Fitting a nanobody to a helical face of coiled-coil-helix-coiled-coil-helix domain-containing protein 7

A helical surface that mixes oily side chains with acids, bases and amides poses an awkward chemical problem: a binder must cover the nonpolar parts without stranding polar groups away from water. The target here, coiled-coil-helix-coiled-coil-helix domain-containing protein 7 from Apocrita, offers such a surface to a nanobody. All structures and changes in binding described below are computed predictions, not measurements.

Target sequence: MAKNRSEIEAAKQQLILDNPCHEESEGSRRCLEKNNYNYDACTLYFDNFKACKKFWNEVKWSRKRQGITPPLPLPDDRKKIKAEYMEKMRR

Starting nanobody: QLQLVESGGGLVQAGGSLRLSCTASGSIYRAGWFRQGPGKEREFVAVIDSDGGTTYYVDSVKGRFTISRDNAKNTLYLQMNSLKSEDTAVYYCAAVISRRDGDLYWGKGTRVTVSS

Here is the predicted structure of the unmutated complex.
């Protein structure tokens, strides 16, 4: 089914809402494509993506346990919540 | 925020050598060098693990470039020997602070120009 421009933008927004690590995932994918899928060339991007996934999973479960809705913060709140949570977790 | 500052770039004749440095404002876990040549996308050059024991290089620089680090100084190095015109690029260092904090930080770059 062909989608109009408005539907395409809505689908992109939903992907961002569902995946707080979308940019990190894309960074890893682009690195692999540029490097003929040589994983050693992309370890920094993999470190970044794995840490992002672990971080937001911990935030989501912490918020779910506290009864906070939505458990996964909305995109506009993520920068602030990341800063607060990183301070508590010690970098 | 981690800050990375590259230095050591400049103009050098083909066959010559340069040593790049990247000083971090704090400790770093895994780090590496990337480069962007004229009209090209940024490409991987070399990466080094946290203890300095494991390194990996893109094939085009193997045997000519050596990545190293001094963790006491929070400094990453790239020794570049037998330079070729193809090595002309802006060189960027990149680093991850820790296994737990995987944010990827980039320096501003240092320009290397290899003339024939």
């Amino acid at each position: 089914m062909a989608k109009n421009r408005s539907e395409i933008e809505a689908a992109k927004q939903q992907l961002i809402l569902d995946n707080p690590c979308h940019e990190e995932s894309e960074g890893s994918r682009r690195c692999l494509e540029k490097n003929n899928y040589n994983y050693d060339a992309c370890t920094l991007y993999f470190d970044n993506f794995k840490a992002c996934k672990k971080f937001w999973n911990e935030v989501k479960w912490s918020r779910k346990r506290q009864g906070i809705t939505p458990p996964l913060p909305l995109p506009d709140d993520r920068k602030k919540i990341k800063a607060e949570y990183m301070e508590k977790m010690r970098r | 925020q981690l800050q990375l500052v590259e230095s050591g770039g400049g103009l050098v004749q083909a066959g010559g050598s340069l040593r790049l440095s990247c000083t971090a404002s704090g400790s770093i876990y895994r780090a590496g060098w990337f480069r962007q040549g004229p009209g090209k996308e940024r490409e991987f050059v070399a990466v080094i693990d946290s203890d300095g024991g494991t390194t990996y290089y893109v094939d085009s620089v193997k045997g000519r470039f050596t990545i190293s680090r001094d963790n006491a100084k929070n400094t990453l190095y790239l020794q570049m020997n037998s330079l070729k015109s193809e090595d002309t690029a802006v060189y960027y260092c990149a680093a991850v602070i820790s296994r737990r904090d995987g944010d990827l930080y980039w320096g501003k770059g240092t320009r290397v120009t290899v003339s024939s």

Numbering runs sequentially along each chain, not by an antibody scheme. Each step makes replacements in the template, the best nanobody so far.

Problem 1. What does R100→E + D101→N + G102→L + D103→R do in the binder's third loop, CDR3?

Solution. Predicted affinity decreases, so the template stays. Binder D103 forms a salt bridge with target K82 and D101 rests against target M86, while R100 and G102 only graze the target. The variant cannot be placed reliably. Putting arginine opposite K82 may cause repulsion, but four simultaneous replacements prevent assigning blame.

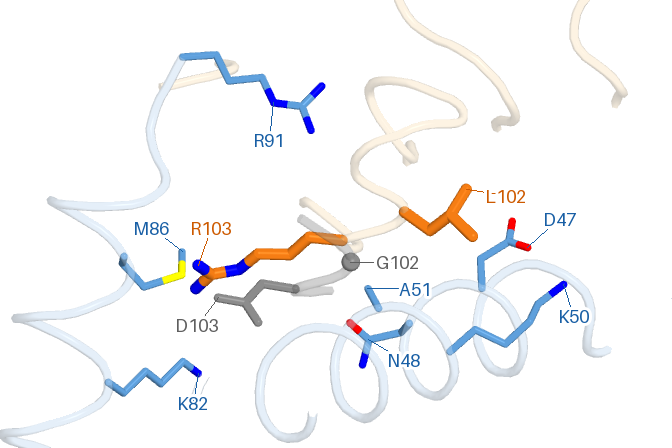
G102→L and D103→R are shown with target D47, N48, A51, K82 and M86, with old side chains gray, new ones orange and target residues blue. Only one of the repeated predictions is pictured each time, with dashes for its possible hydrogen bonds; the text counts only contacts that most of the models share.

Problem 2. How does R30→K, in the first loop, CDR1, fare?

Solution. It comes out far behind in the prediction. Binder R30 lies against target T43 and L44 and pairs with D47, whereas lysine yields no dependable binding geometry. Both are positive, which suggests that arginine's reach and flat, hydrogen-bonding guanidinium group matter beyond charge.

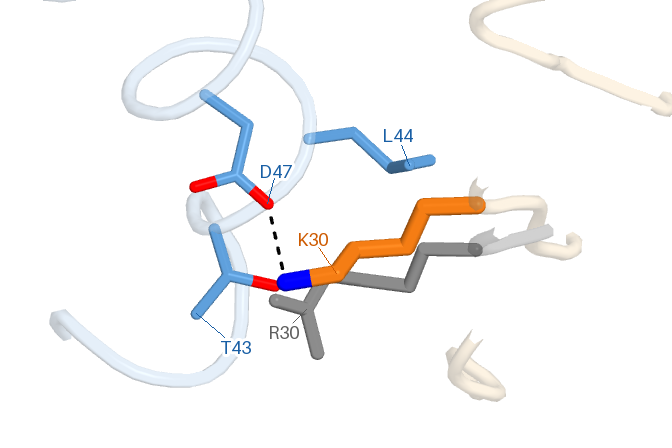
R30→K is shown beside target T43, L44 and D47.

Problem 3. What follows from I97→R in CDR3?

Solution. Predicted affinity increases, and R97 enters the template. Neither side chain keeps a steady contact with the target, so contacts do not explain the gain. An indirect effect on loop shape is possible.

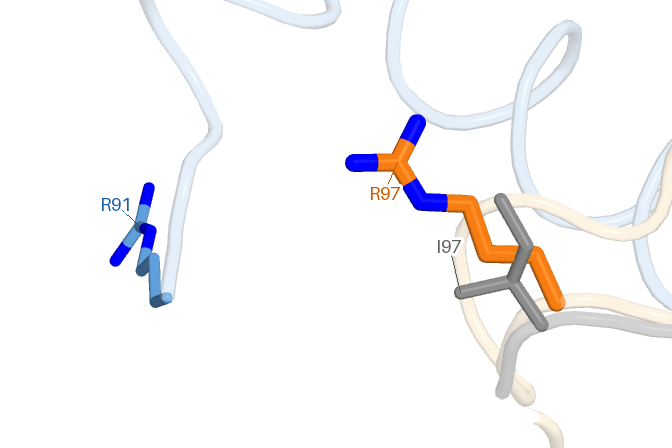
I97→R is shown with target R91.

Problem 4. Does Y29→H, in CDR1, alter the prediction?

Solution. Predicted binding is essentially unchanged, and the template keeps Y29. Tyrosine only brushes target D47, and histidine makes no lasting contact, so there seems little to lose in this exchange of rings.

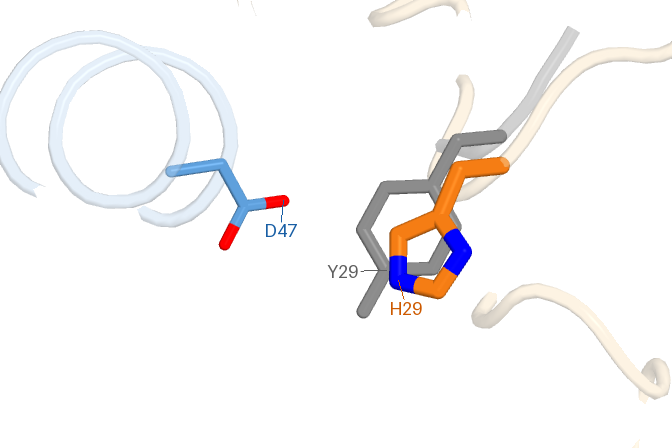
Y29→H is shown near target D47.

Problem 5. What is the effect of D103→L in CDR3?

Solution. It is predicted to diminish binding greatly. Leucine cannot form the aspartate's salt bridge to target K82, and the binder's position becomes uncertain. In this loop, the added nonpolar surface apparently fails to make up for the lost charge pair.

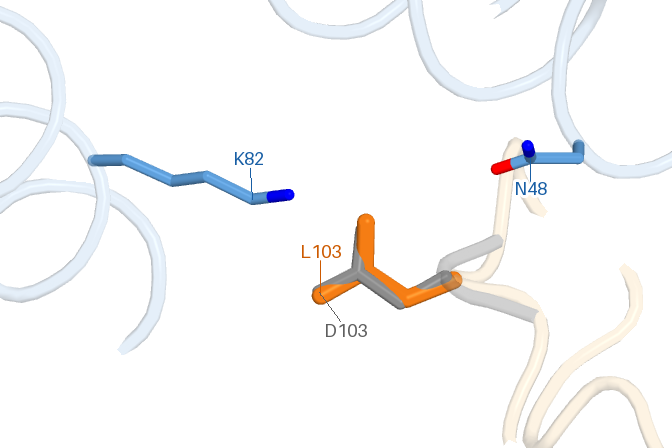
D103→L is laid onto the template's pose, with target N48 and K82.

Problem 6. How does R100→E behave on its own?

Solution. The variant falls behind in the prediction. In the current template, binder R100 forms a salt bridge with target E58 and leans on M89. Glutamate loses both and merely grazes target A51, plausibly because it is shorter and repelled by E58.

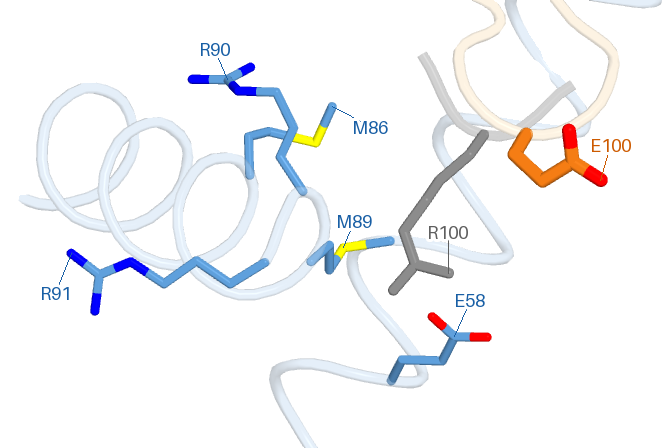
R100→E is shown with target E58, M86, M89, R90 and R91.

Problem 7. What happens with Y29→R + V47→T + Y56→V + R100→M, spread across the binding face?

Solution. Predicted affinity decreases sharply, with no trustworthy model of the complex. In the template, binder V47 touches target L44, Y56 hydrogen-bonds to target N38 and covers D40 and A41, and R100 pairs with target E58. Valine and methionine cannot supply those polar side-chain bonds, although no single replacement is isolated as the cause.

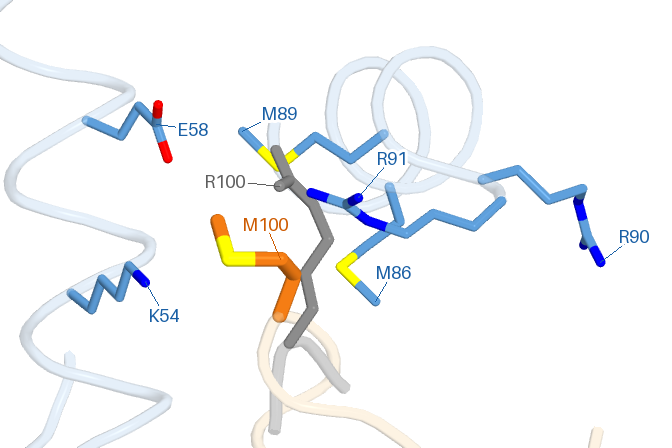
R100→M is shown with target K54, E58, M86 and M89.

Problem 8. What does G32→M do, where CDR1 runs into the framework?

Solution. A large drop in binding is predicted. Binder G32 sits just within reach of target L44, and with methionine no clear arrangement emerges. Glycine probably leaves room for that leucine, which several binder side chains surround.

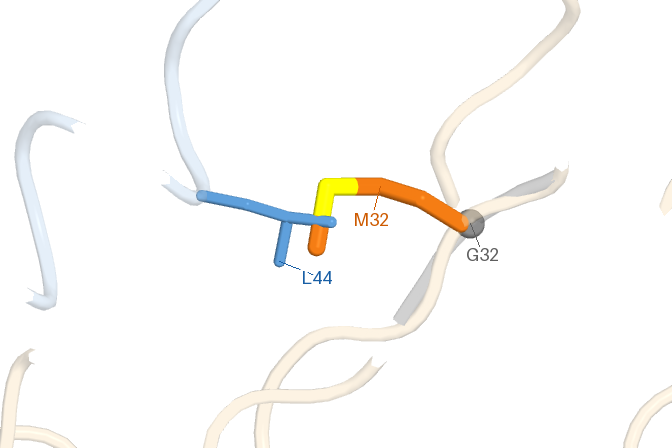
G32→M is overlaid on the template's pose beside target L44.

Problem 9. How does G102→E, in CDR3, compare with the template?

Solution. It lands far behind in the prediction. Glycine lightly touches target N48 and A51, while the glutamate variant has no reliable placement. Burying a charge against the helix may be costly, as may changing the loop's backbone preferences.

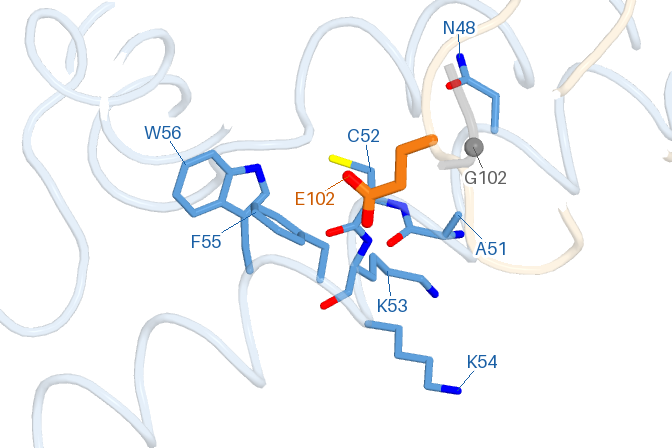
G102→E is laid onto the template's pose near target N48, A51, C52 and F55.

Problem 10. What results from R30→I?

Solution. This replacement is predicted to diminish binding. The salt bridge to target D47 disappears, and the binder sits differently, with isoleucine against target L44 and Y45. Together with step 2, this suggests that neither charge nor nonpolar contact alone reproduces what arginine offers.

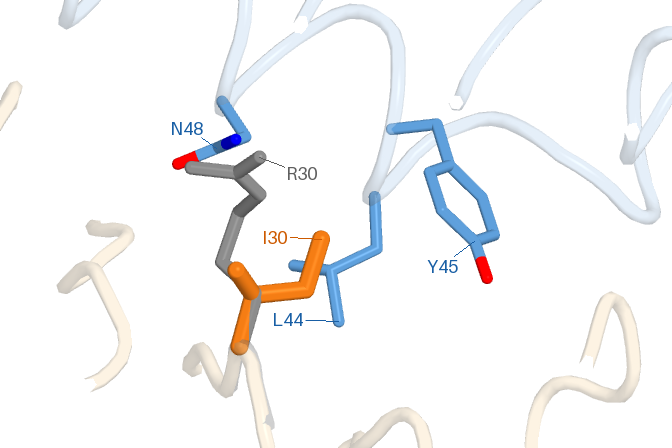
R30→I is shown with the old binder laid onto the new pose, beside target L44, Y45 and N48.

Problem 11. What does A31→S + R100→L + G102→L + L104→A do across CDR1 and CDR3?

Solution. Predicted affinity decreases steeply, and the complex is no longer well defined. Binder L104 normally nestles against target L44, Y45 and N48, a patch alanine is probably too small to cover. Leucine at 100 also cannot pair with target E58. Binder A31 and G102 have only marginal contacts to lose, but the four effects cannot be separated.

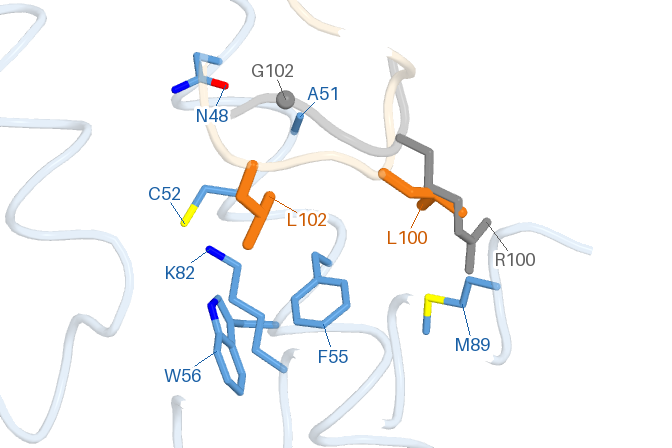
G102→L and R100→L are shown with target N48, A51, C52, F55, K82 and M89.

Problem 12. What does A31→S + R99→K + G102→P + D103→L do across the same loops?

Solution. The combination comes out ahead in the prediction, and all four replacements join the template. Where glycine only skimmed the surface, P102 makes a backbone hydrogen bond to target N48 and fits against C52, F55, K82 and M86. Binder L103 trades the salt bridge for contact with target M86, while S31 and K99 touch the target only lightly. Binder E41 and D101 stop resting on target K34 and M86, respectively.

D103→L alone was strongly disfavored in step 5, so its effect depends on context. Proline may hold the loop in a shape that brings leucine to the methionine, though this step does not isolate its role.

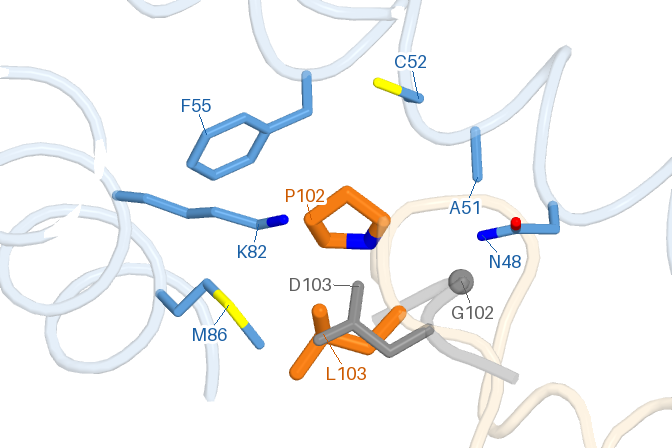
G102→P and D103→L are shown with target N48, A51, C52, F55, K82 and M86.

Problem 13. How does L104→F, late in CDR3, fare?

Solution. It is predicted to diminish binding severely. Leucine contacts target Y45 and N48 in this template, whereas phenylalanine meets L44, D47 and N48 and loses Y45. The broad, rigid ring may fit less well than a branched chain, although both are hydrophobic.

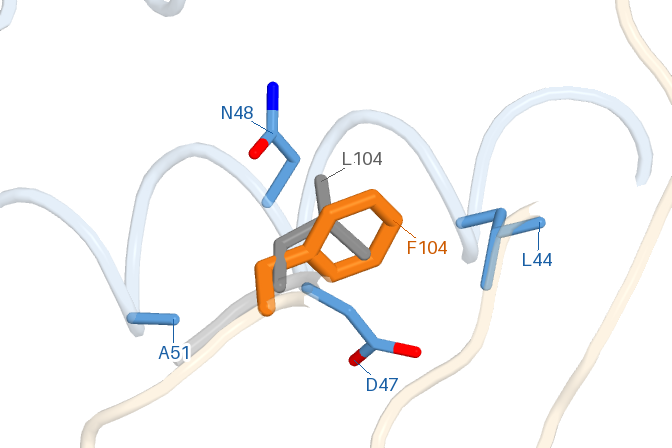
L104→F is shown with the old binder laid onto the new pose, near target L44, D47, N48 and A51.

Problem 14. What follows from P102→V?

Solution. Valine comes out far behind in the prediction. Proline's hydrogen bond to target N48 and its fit against C52, F55, K82 and M86 give way to an uncertain placement. Valine is similarly small and nonpolar, so proline's ring and constrained backbone seem to be what counts.

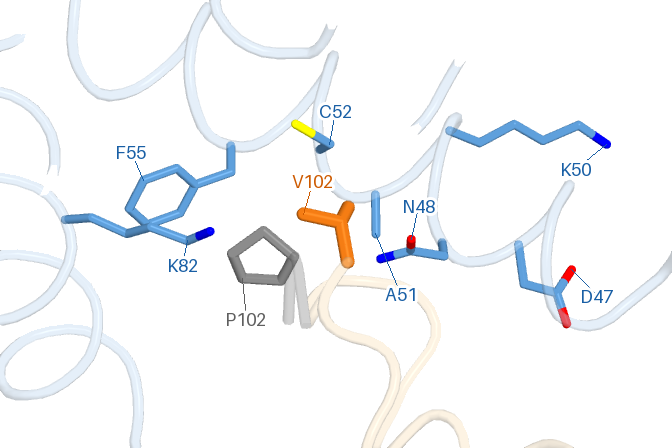
P102→V is overlaid on the template's pose with target N48, A51, C52, F55 and K82.

Problem 15. What is the effect of I28→T in CDR1?

Solution. It is predicted to boost binding, and T28 is carried forward. Neither residue holds a contact with the target, but binder V96 now also reaches target N48. A small readjustment of the loops could be responsible; the contacts do not establish how.

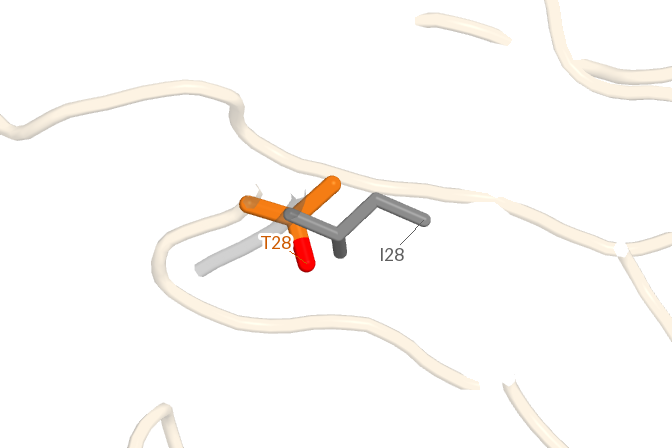
I28→T is shown with no target residue close enough to draw.

Problem 16. What happens with Y56→A, on the strand following CDR2?

Solution. Predicted affinity decreases. Tyrosine hydrogen-bonds to target N38 and spreads over N38, D40 and A41, while alanine retains only D40. A methyl group appears too short for this junction of loop and helix, and it offers no polar tip.

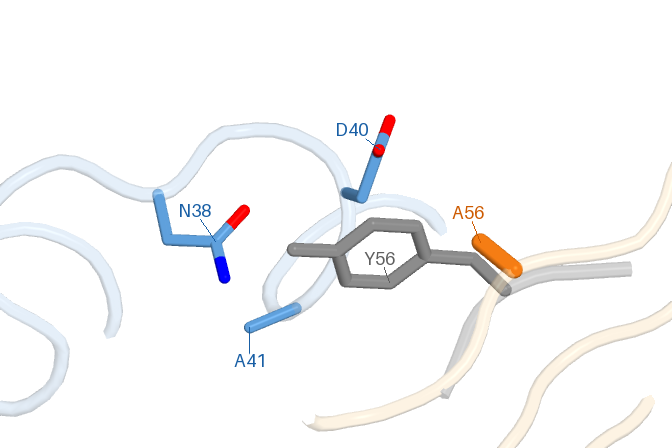
Y56→A is shown with target N38, D40 and A41.

Problem 17. How does P102→F compare with the template?

Solution. Computed affinity decreases greatly. Proline's seat against target N48, C52 and F55 is exchanged for no dependable complex at all. An aromatic ring might seem a natural partner for F55, but the valine and phenylalanine results together suggest a need for proline's geometry.

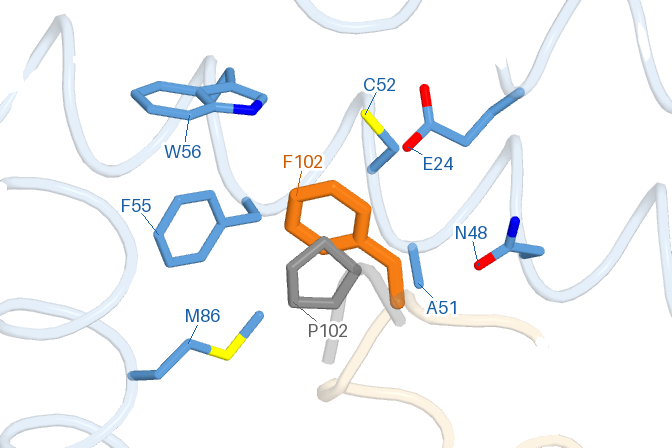
P102→F is shown with target N48, A51, C52, F55, W56 and M86.

Problem 18. What does Y105→K do at the base of CDR3?

Solution. The variant falls far behind in the prediction. Tyrosine only grazes target M86, and lysine keeps no contact. Elsewhere, binder L104 gains a backbone hydrogen bond to target N48, but R30 loses its close packing against target D47 and V96 its contact with N48. Y105 may therefore support the loop that positions other residues.

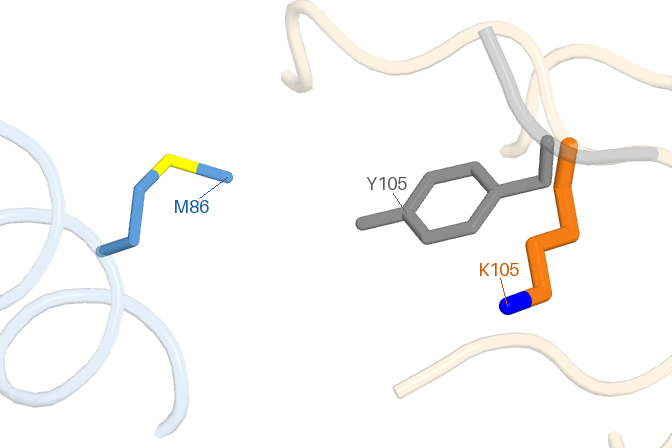
Y105→K is shown near target M86.

The best design carries I28→T + A31→S + I97→R + R99→K + G102→P + D103→L. It comes out far ahead of the start in the prediction, with a confidently modelled interface.

Final nanobody: QLQLVESGGGLVQAGGSLRLSCTASGSTYRSGWFRQGPGKEREFVAVIDSDGGTTYYVDSVKGRFTISRDNAKNTLYLQMNSLKSEDTAVYYCAAVRSKRDPLLYWGKGTRVTVSS

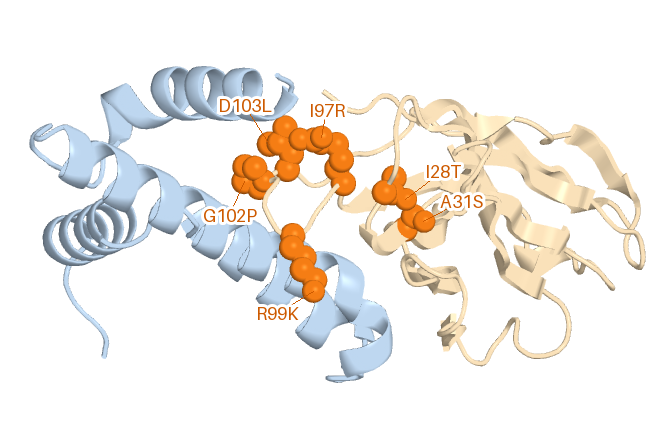
The whole final complex is shown with the target pale blue, the binder pale orange and the side chains that differ from the start as orange spheres.

The predictions favor a binder that covers target L44 and Y45 with nonpolar side chains, here F34, V96 and L104, while arginine at 30 pairs with target D47. On one flank, they favor tyrosine at 56 against target N38, D40 and A41. Binder F44 also meets target A41, and E41 and R42 bond to target K34, though these three positions were never varied. On the other flank, they favor proline at 102 against target N48, C52, F55, K82 and M86, and arginine at 100, which ends up against target K54 and M89. Leucine at 103 is favored only in the combination that includes that proline; in the glycine loop, aspartate is preferred.

The predictions argue against lysine or isoleucine at binder position 30, bulk at 32, shortening at 56, glutamate at 100 or 102, swapping P102 for other nonpolar residues, and phenylalanine at 104. They also favor R97, T28 and keeping Y105, even though these residues make little or no contact with the target.